# Design review: a nanobody against arsenate reductase

The target is arsenate reductase from Flavobacteriales, possibly one domain of it: MHYNQNELVLLYNSERAKDRKTLAYALTVTSKINRQDLNAVRLSDTMLVMMLDRLGMDCKSLLNKADPYYQTYIRGKEMEPGDWYSVVKHRPSLLRAPVALYRGKAIVCETPTDVYKIAGNPVVI

The starting nanobody: QVQLVESGGGLVQAGDSLRLSCAASGLTLSTYVTGWFRQAPGREREFVASIPSGSTTYYGTDSVKGRFAISRDNAKNTMYLQMNSLKPEDTAVYYCAAIDADGPYDPKVYWGQGTQVTVSS

A model of the two together, with the target as the first chain:
């Protein structure tokens, strides 16, 4: 994936109303959106490592614990980092979403307006 | 036909207050995610405040300091932004928006025409 610091990258699940609403808020701030639908995206190890570093999170903590796959196959397991990356690359919809990346920073959007924390004021609140 | 009309802007001095209004027709504000946004010349549009449908209010950085308050009068189908302790950096065109996020497709944002707020020192 080509990375441009002047674009807002939004990883989102197009099947979730919360995620589409977050995209709507992102569109109100900038026309330079790189939207990445988790149902179609192909993630690389390089992208995952960079995203996790900017979030200050490990891979397991970025997984959606409410996902049935997480509850069945992930809960309670320990894996090497490369194994986690393989899980996410095979099943990107497992990620907590939306995730916004902009100007070297990243945030998990718990509510749709959280996207403004990275786009309008880079201080995380 | 959806229409959002802002009013209440004007020229004021630092420290003054203004109340902006957004009157809606062609949609029911209480069923939409609604908010206020602003744009100063040469800058990107920025988020000021919002009311998600049936839930808590959200504010940008300046609003977190307790100067601005968003509200909605459902009987009048009108949204408000109370702006207190205004500063020259609040100078911008203020827009209201209603966001349709309930459909199965890409979201649609309805914008007002904007109202100018100018704060002199």
């Amino acid at each position: 994936m080509h990375y441009n610091q002047n674009e807002l990258v939004l990883l989102y699940n197009s099947e979730r109303a919360k995620d589409r609403k977050t995209l709507a808020y992102a569109l109100t701030v900038t026309s330079k959106i790189n939207r990445q639908d988790l149902n179609a995206v192909r993630l690389s190890d390089t992208m995952l490592v960079m995203m996790l570093d900017r979030l200050g999170m490990d891979c397991k903590s970025l997984l959606n614990k409410a996902d049935p796959y997480y509850q069945t196959y992930i809960r309670g397991k320990e894996m090497e980092p490369g194994d986690w990356y393989s899980v996410v690359k095979h099943r990107p919809s497992l990620l907590r979403a939306p995730v916004a990346l902009y100007r070297g920073k990243a945030i998990v959007c718990e509510t749709p307006t959280d996207v403004y924390k990275i786009a309008g004021n880079p201080v995380v609140i | 036909q959806v229409q959002l009309v802002e009013s209440g802007g004007g020229l004021v001095q630092a420290g003054d207050s203004l109340r902006l209004s957004c009157a809606a027709s062609g949609l029911t504000l209480s069923t939409y995610v609604t908010g206020w946004f602003r744009q100063a010349p040469g800058r990107e549009r920025e988020f000021v405040a919002s009311i998600p449908s049936g839930s808590t209010t959200y504010y940008g950085t300046d609003s977190v300091k307790g100067r601005f308050a968003i509200s909605r009068d459902n009987a009048k189908n009108t949204m408000y932004l109370q702006m207190n302790s205004l500063k020259p950096e609040d100078t911008a065109v203020y827009y209201c928006a209603a966001i349709d996020a309930d459909g199965p497709y890409d979201p649609k944002v309805y914008w007002g025409q904007g109202t100018q707020v100018t704060v002199s020192s």

The site centers on a target helix spanning Arg20 to Thr28, with Arg35, Thr113 and Tyr116 nearby. The binder's CDR3 lies against this helix, and its Asp106 forms a salt bridge with target Arg35. Binder Val33, Phe37, Phe47 and Tyr58 rest against target Tyr25, Thr28, Tyr116 and Thr113, respectively.

All structures and binding effects here are computed, not measured. Numbering is sequential along each chain rather than by an antibody scheme. Each mutant is built from and compared with the parent, the best design so far.

## 1. T34R + S50T + P107L

This mutant shows poorer predicted binding. In the parent, Pro107 of CDR3 sits against target Arg20, Leu23 and Ala24, while binder Thr34 and Ser50 make no stable contact. The mutant cannot be placed reliably, so losing proline's compact ring is only a possible cause.

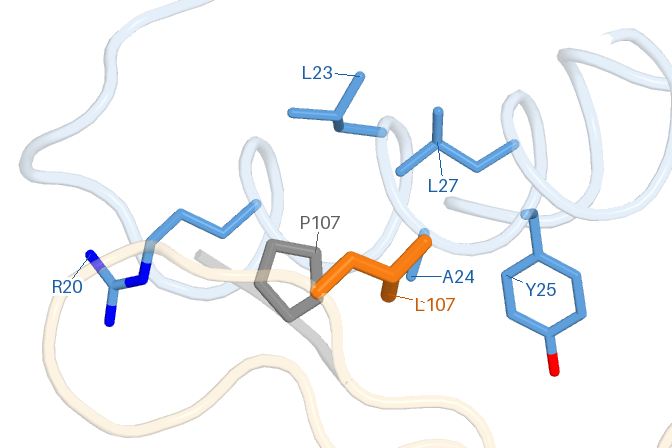
P107L, superposed on the parent's pose, with the old side chain gray, the new one orange, and target residues including Arg20, Leu23 and Ala24 blue. Throughout, dashed lines are the polar contacts of just the one model drawn; the text counts only contacts that most of the models share.

## 2. S50N + G103L + P104E

With these mutations, the modelled hold on the target is far looser. The parent's Gly103 hydrogen-bonds through its backbone to target Arg20, which binder Pro104 grazes. Replacing both glycine and proline could reshape CDR3, but no dependable pose confirms this.

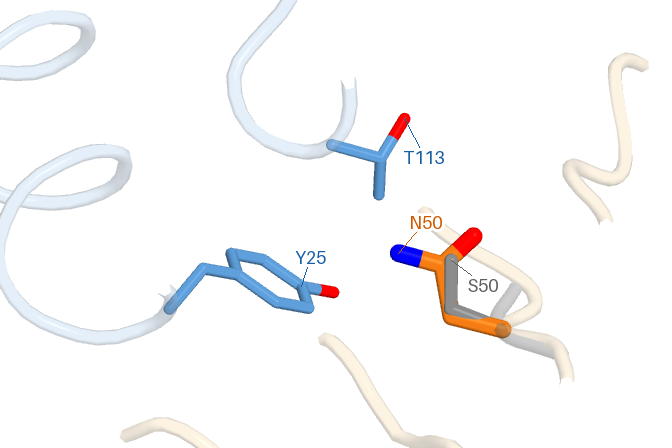
S50N, superposed on the parent's pose, with target Tyr25 and Thr113.

## 3. V33M + A101E + V109S

This mutant loses much of its predicted affinity. Binder Val33 in CDR1 and Ala101 in CDR3 originally touch target Tyr25 and Lys21, while Val109 has no steady partner. The longer side chains may fit poorly, though their placement is too uncertain to tell.

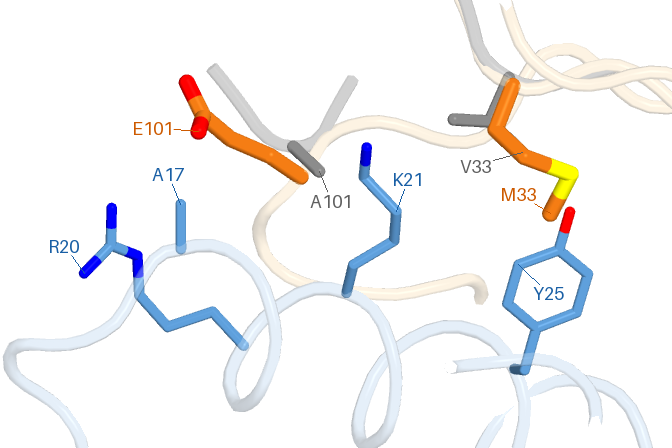
V33M + A101E, superposed on the parent's pose, with target Arg20, Lys21 and Tyr25.

## 4. T34R + S50T + G103Y

This combination seems to hurt modelled binding, and it yields no trustworthy pose. Tyrosine may disturb the backbone bond from binder Gly103 to target Arg20. However, T34R + S50T also appears in mutant 1 and could account for both losses.

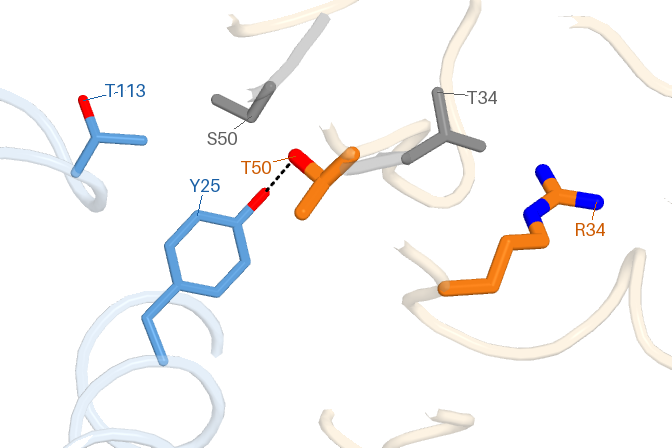
S50T + T34R with target Tyr25 and Thr113.

## 5. T34I + G103Q + P107E

The prediction is that these mutations greatly weaken binding. Binder Gly103 and Pro107 both contact the target helix, and glutamate plausibly suits its nonpolar Leu23 and Ala24 poorly. The new contacts are unresolved, and the starting design remains the parent.

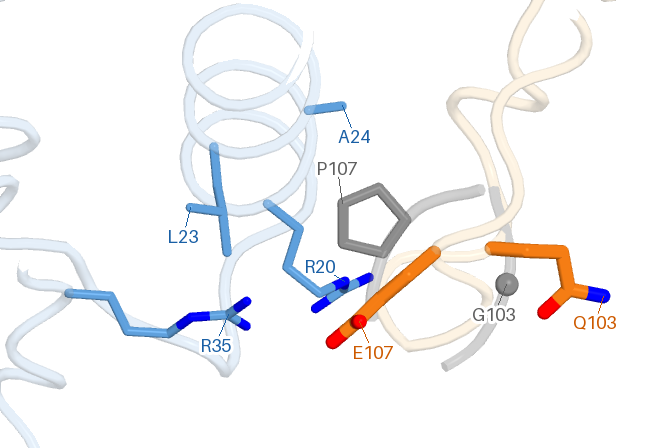
P107E + G103Q, superposed on the parent's pose, with target Arg20, Leu23, Ala24 and Arg35.

## 6. V33H + Y58P + Y59I

Following these mutations, predicted binding is greatly enhanced, and the mutant becomes the parent. Binder His33 keeps valine's packing against target Tyr25 and adds a hydrogen bond to it. In CDR2, position 58 leaves target Thr113 for Ile125, where proline packs and makes a backbone hydrogen bond. Ile59 meets target Thr113 and Val123, whereas Tyr59 has no stable contact.

The pose shifts as well. Binder Thr57 reaches target Val124, Gly60 pairs backbones with target Val123, and Glu44 forms a salt bridge with target Arg103. Strand-like pairing with the target's hydrophobic C-terminal tail probably contributes, although no mutation is tested alone.

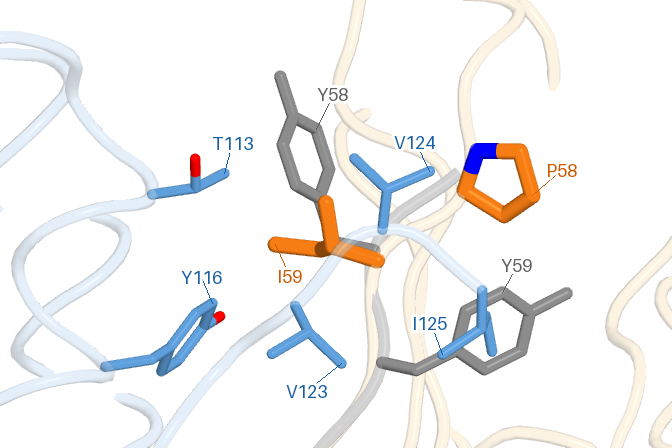
Y58P + Y59I, with the earlier binder superposed on the mutant's pose, beside target Thr113, Val123, Val124 and Ile125.

## 7. H33L + I59Y + P107V

This mutant shows far poorer computed binding. Leucine cannot reproduce the side-chain hydrogen bond from His33 to target Tyr25. The other mutations replace Ile59, against target Thr113 and Val123, and Pro107, against target Leu23 and Ala24. Without a reliable pose, the cause stays open.

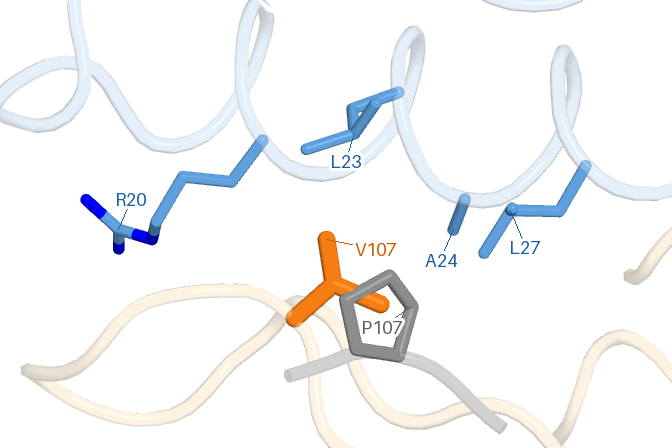
P107V with target Arg20, Leu23, Ala24 and Leu27.

## 8. H33L + P58V + I59Y

The predicted effect is a much looser hold. Binder Leu33 touches target Tyr25 and Thr28, and Val58 touches target Ile125, but both positions lose their hydrogen bonds. Tyr59 bonds to target Thr113 and reaches Tyr116 and Pro122 while leaving Val123. Binder Asp62 loses its backbone bond to target Asn121 and its packing against Val123, and binder Phe37 leaves target Tyr116. The new contacts apparently cannot compensate.

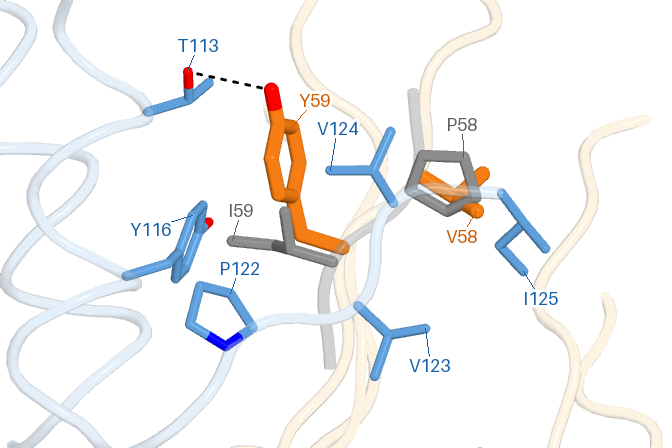
I59Y + P58V, with the parent superposed on the mutant's pose, beside target Thr113, Tyr116 and Pro122 through Ile125.

## 9. P52D + S55G + P104S

This mutant gains predicted affinity and is carried forward. In CDR2, Asp52 gives up proline's contact with target Thr113, and position 55 still has no steady partner. In CDR3, Ser104 now brushes target Arg20. These contacts do not explain the gain.

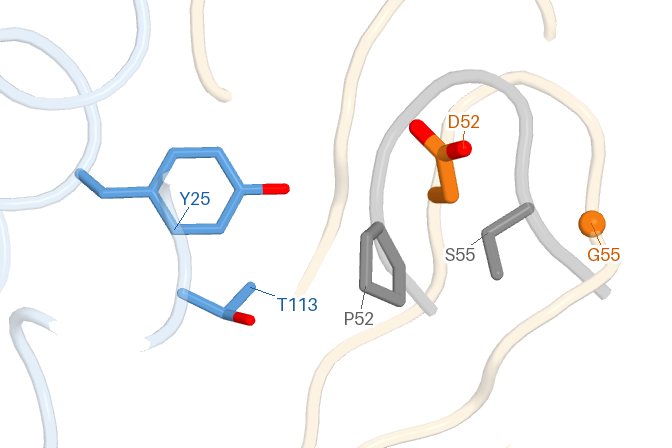
P52D + S55G with target Tyr25 and Thr113.

## 10. T31D + S50N + D102E

These mutations seem to help modelled binding, and all three are kept. Where binder Ser50 only grazes target Tyr116, Asn50 packs against and hydrogen-bonds to target Tyr25. Binder positions 31 and 102 make no stable contact before or after. The longer amide is thus a plausible contributor, though it is not isolated and also occurs in the much weaker mutant 2, on a different background.

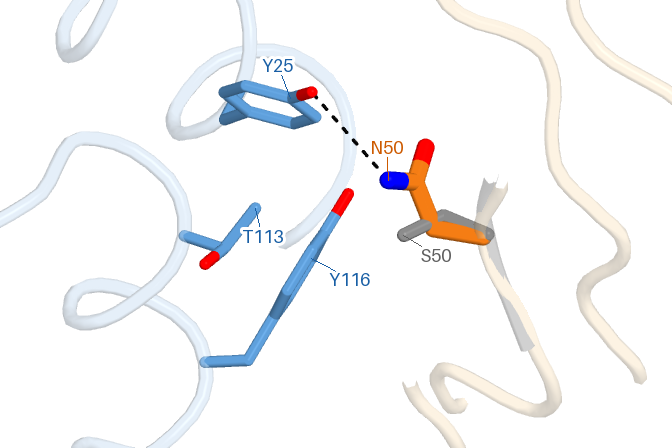
S50N with target Tyr25, Thr113 and Tyr116.

## 11. T57K + P58W + D100S

The expectation is that this set sharply weakens binding. Binder Lys57 loses threonine's contact with target Val124, and Trp58 lies against target Thr113 instead of bonding to Ile125. Position 100 still just brushes target Ala24. Binder Ile59 leaves target Val123, and Asp62 loses its backbone bond to target Asn121, suggesting that the larger residues dislodge the tail. Binder His33 and Asp52 pick up target Lys21, but His33 loses its bond to Tyr25.

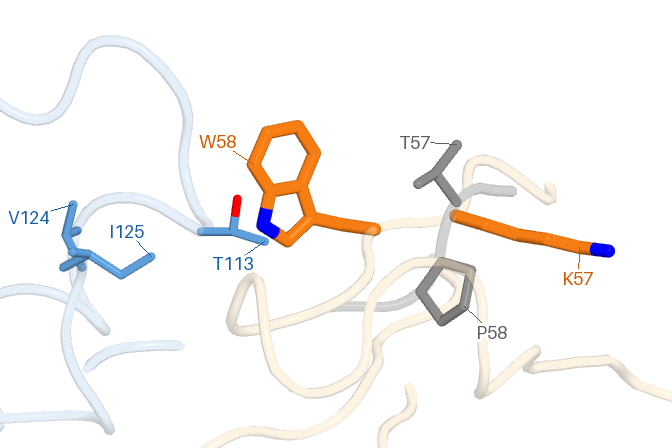
P58W + T57K with target Thr113, Val124 and Ile125.

## 12. I99S + A101E + P107I

After these CDR3 mutations, computed binding is greatly reduced. Binder Ile99 covers target Ala24, Tyr25 and Thr28, whereas serine reaches only Ala24. Ile107 keeps proline's partners, and Glu101 goes from grazing target Lys21 to hydrogen-bonding with Lys21 and Tyr25. Binder Asp106, however, loses its salt bridge to target Arg35. That loss and the thinner hydrophobic cover may outweigh the added bonds.

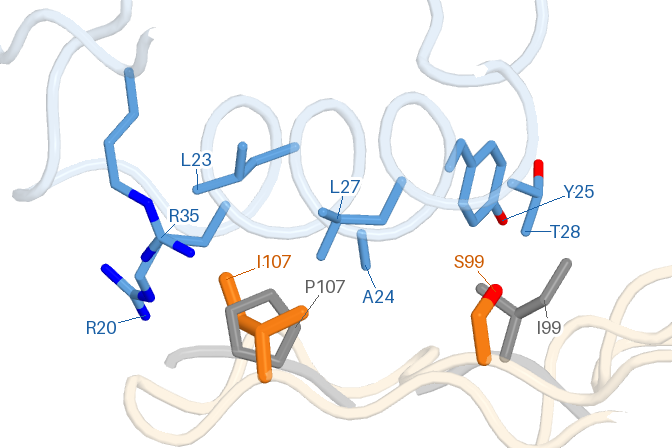
P107I + I99S with target Leu23, Ala24, Tyr25, Leu27 and Thr28.

## 13. N50K + P58D + Y105R

This mutant shows much poorer predicted binding. Binder Lys50 touches target Tyr25 and Thr113 without asparagine's hydrogen bond. Asp58 loses target Ile125, while binder Thr57 lets go of target Val124, and Ile59 and Gly60 of Val123. Arg105 trades tyrosine's packing against target Ser14 and Arg20 for hydrogen bonds to Ser14 and a salt bridge to Glu15, but sits near the positive Arg20. Tail release and charge repulsion could both contribute.

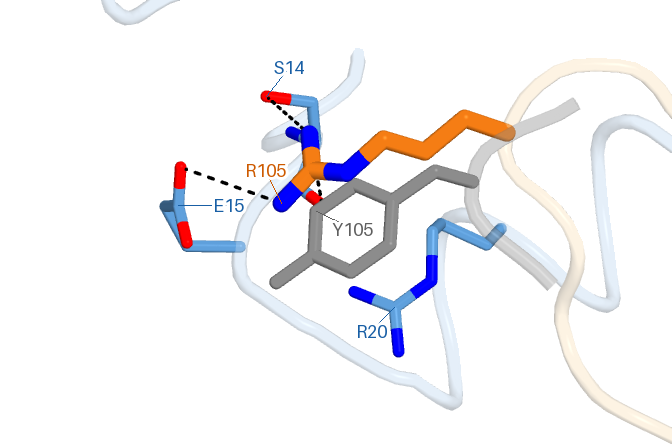
Y105R with target Ser14, Glu15 and Arg20.

## 14. I59T + Y105R + D106P

The modelled grip becomes far looser. Binder Ile59 spans target Pro122, Val123 and Val124, but the smaller, polar threonine keeps only Val123. Arg105 and Pro106 make no stable contacts, forfeiting the packing against target Ser14 and Arg20 and the bridge to Arg35. Binder Asn50 also loses its packing against target Tyr25, and Asp62 a hydrogen bond to target Asn121.

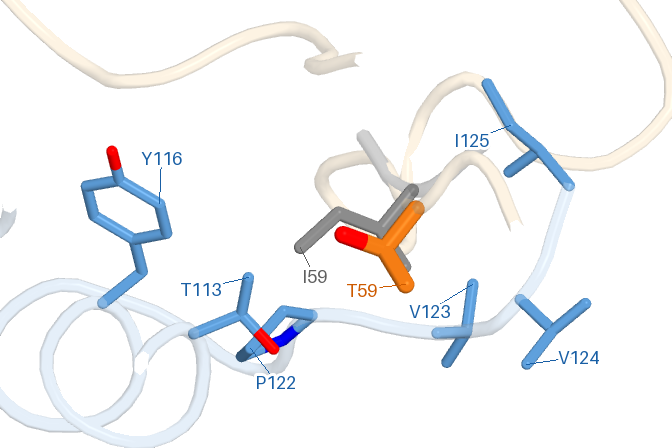
I59T with target Pro122, Val123, Val124 and their neighbors.

## 15. P58S + G103R + Y105L

This mutant loses a great deal of predicted affinity. Binder Ser58 exchanges target Ile125 for Thr113, Arg103 loses glycine's bond to target Arg20, and Leu105 leaves target Ser14 and Arg20, merely skimming Arg35. The pose shifts, adding contacts with target Lys21 and Thr113. These apparently do not offset binder Thr57 and Ile59 leaving target Val124 and Val123, or His33 losing its bond to target Tyr25.

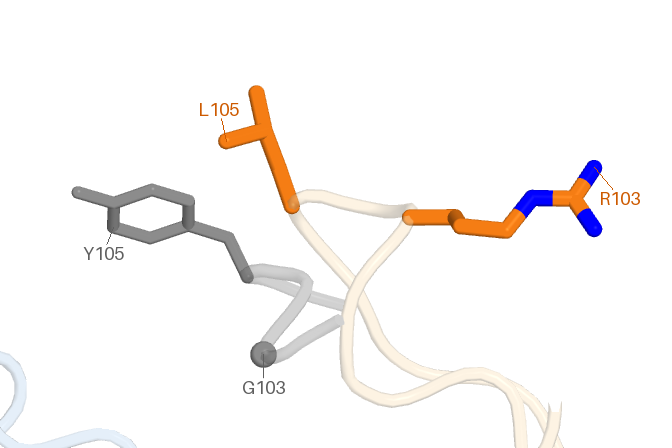
Y105L + G103R, with the parent superposed on the mutant's pose and no target residue near enough to draw.

## The resulting design

Mutant 10 is the best overall, with a confidently modelled interface and far better predicted binding than the start. It combines V33H + Y58P + Y59I, P52D + S55G + P104S and T31D + S50N + D102E.

Its sequence: QVQLVESGGGLVQAGDSLRLSCAASGLTLSDYHTGWFRQAPGREREFVANIDSGGTTPIGTDSVKGRFAISRDNAKNTMYLQMNSLKPEDTAVYYCAAIDAEGSYDPKVYWGQGTQVTVSS

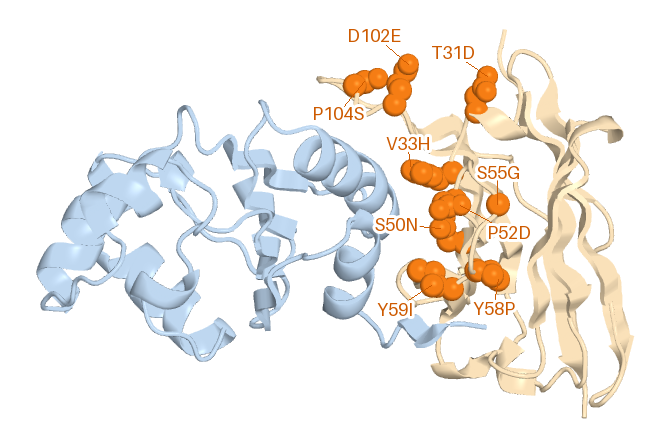
The final complex, with the target pale blue, the binder pale orange and side chains that differ from the start as orange spheres.

## What this target wants

The predictions favor a binder that holds both the helix and the C-terminal tail. At the helix, they favor hydrogen-bonding side chains at binder positions 33 and 50 for target Tyr25, with nonpolar Ile99, Pro107 and Val109 covering target Leu23, Ala24, Leu27 and Thr28. Binder Gly103 and aromatic Tyr105 engage target Arg20, while acidic Asp106 and Glu44 pair with target Arg35 and Arg103. Framework aromatics Phe37, Phe47 and Trp111 together cover target Thr28 and Tyr116.

At the tail, they favor compact Thr57, rigid Pro58 and aliphatic Ile59, with backbone bonds from binder Pro58, Gly60 and Asp62 to target Ile125, Val123 and Asn121.

They disfavor replacing binder Pro58, Gly103, Tyr105 or Pro107, placing small polar residues at 59 or 99, and gaining polar contacts at the expense of tail pairing or the bridge to target Arg35. Because every mutant carries three mutations, these single-position preferences remain inferences.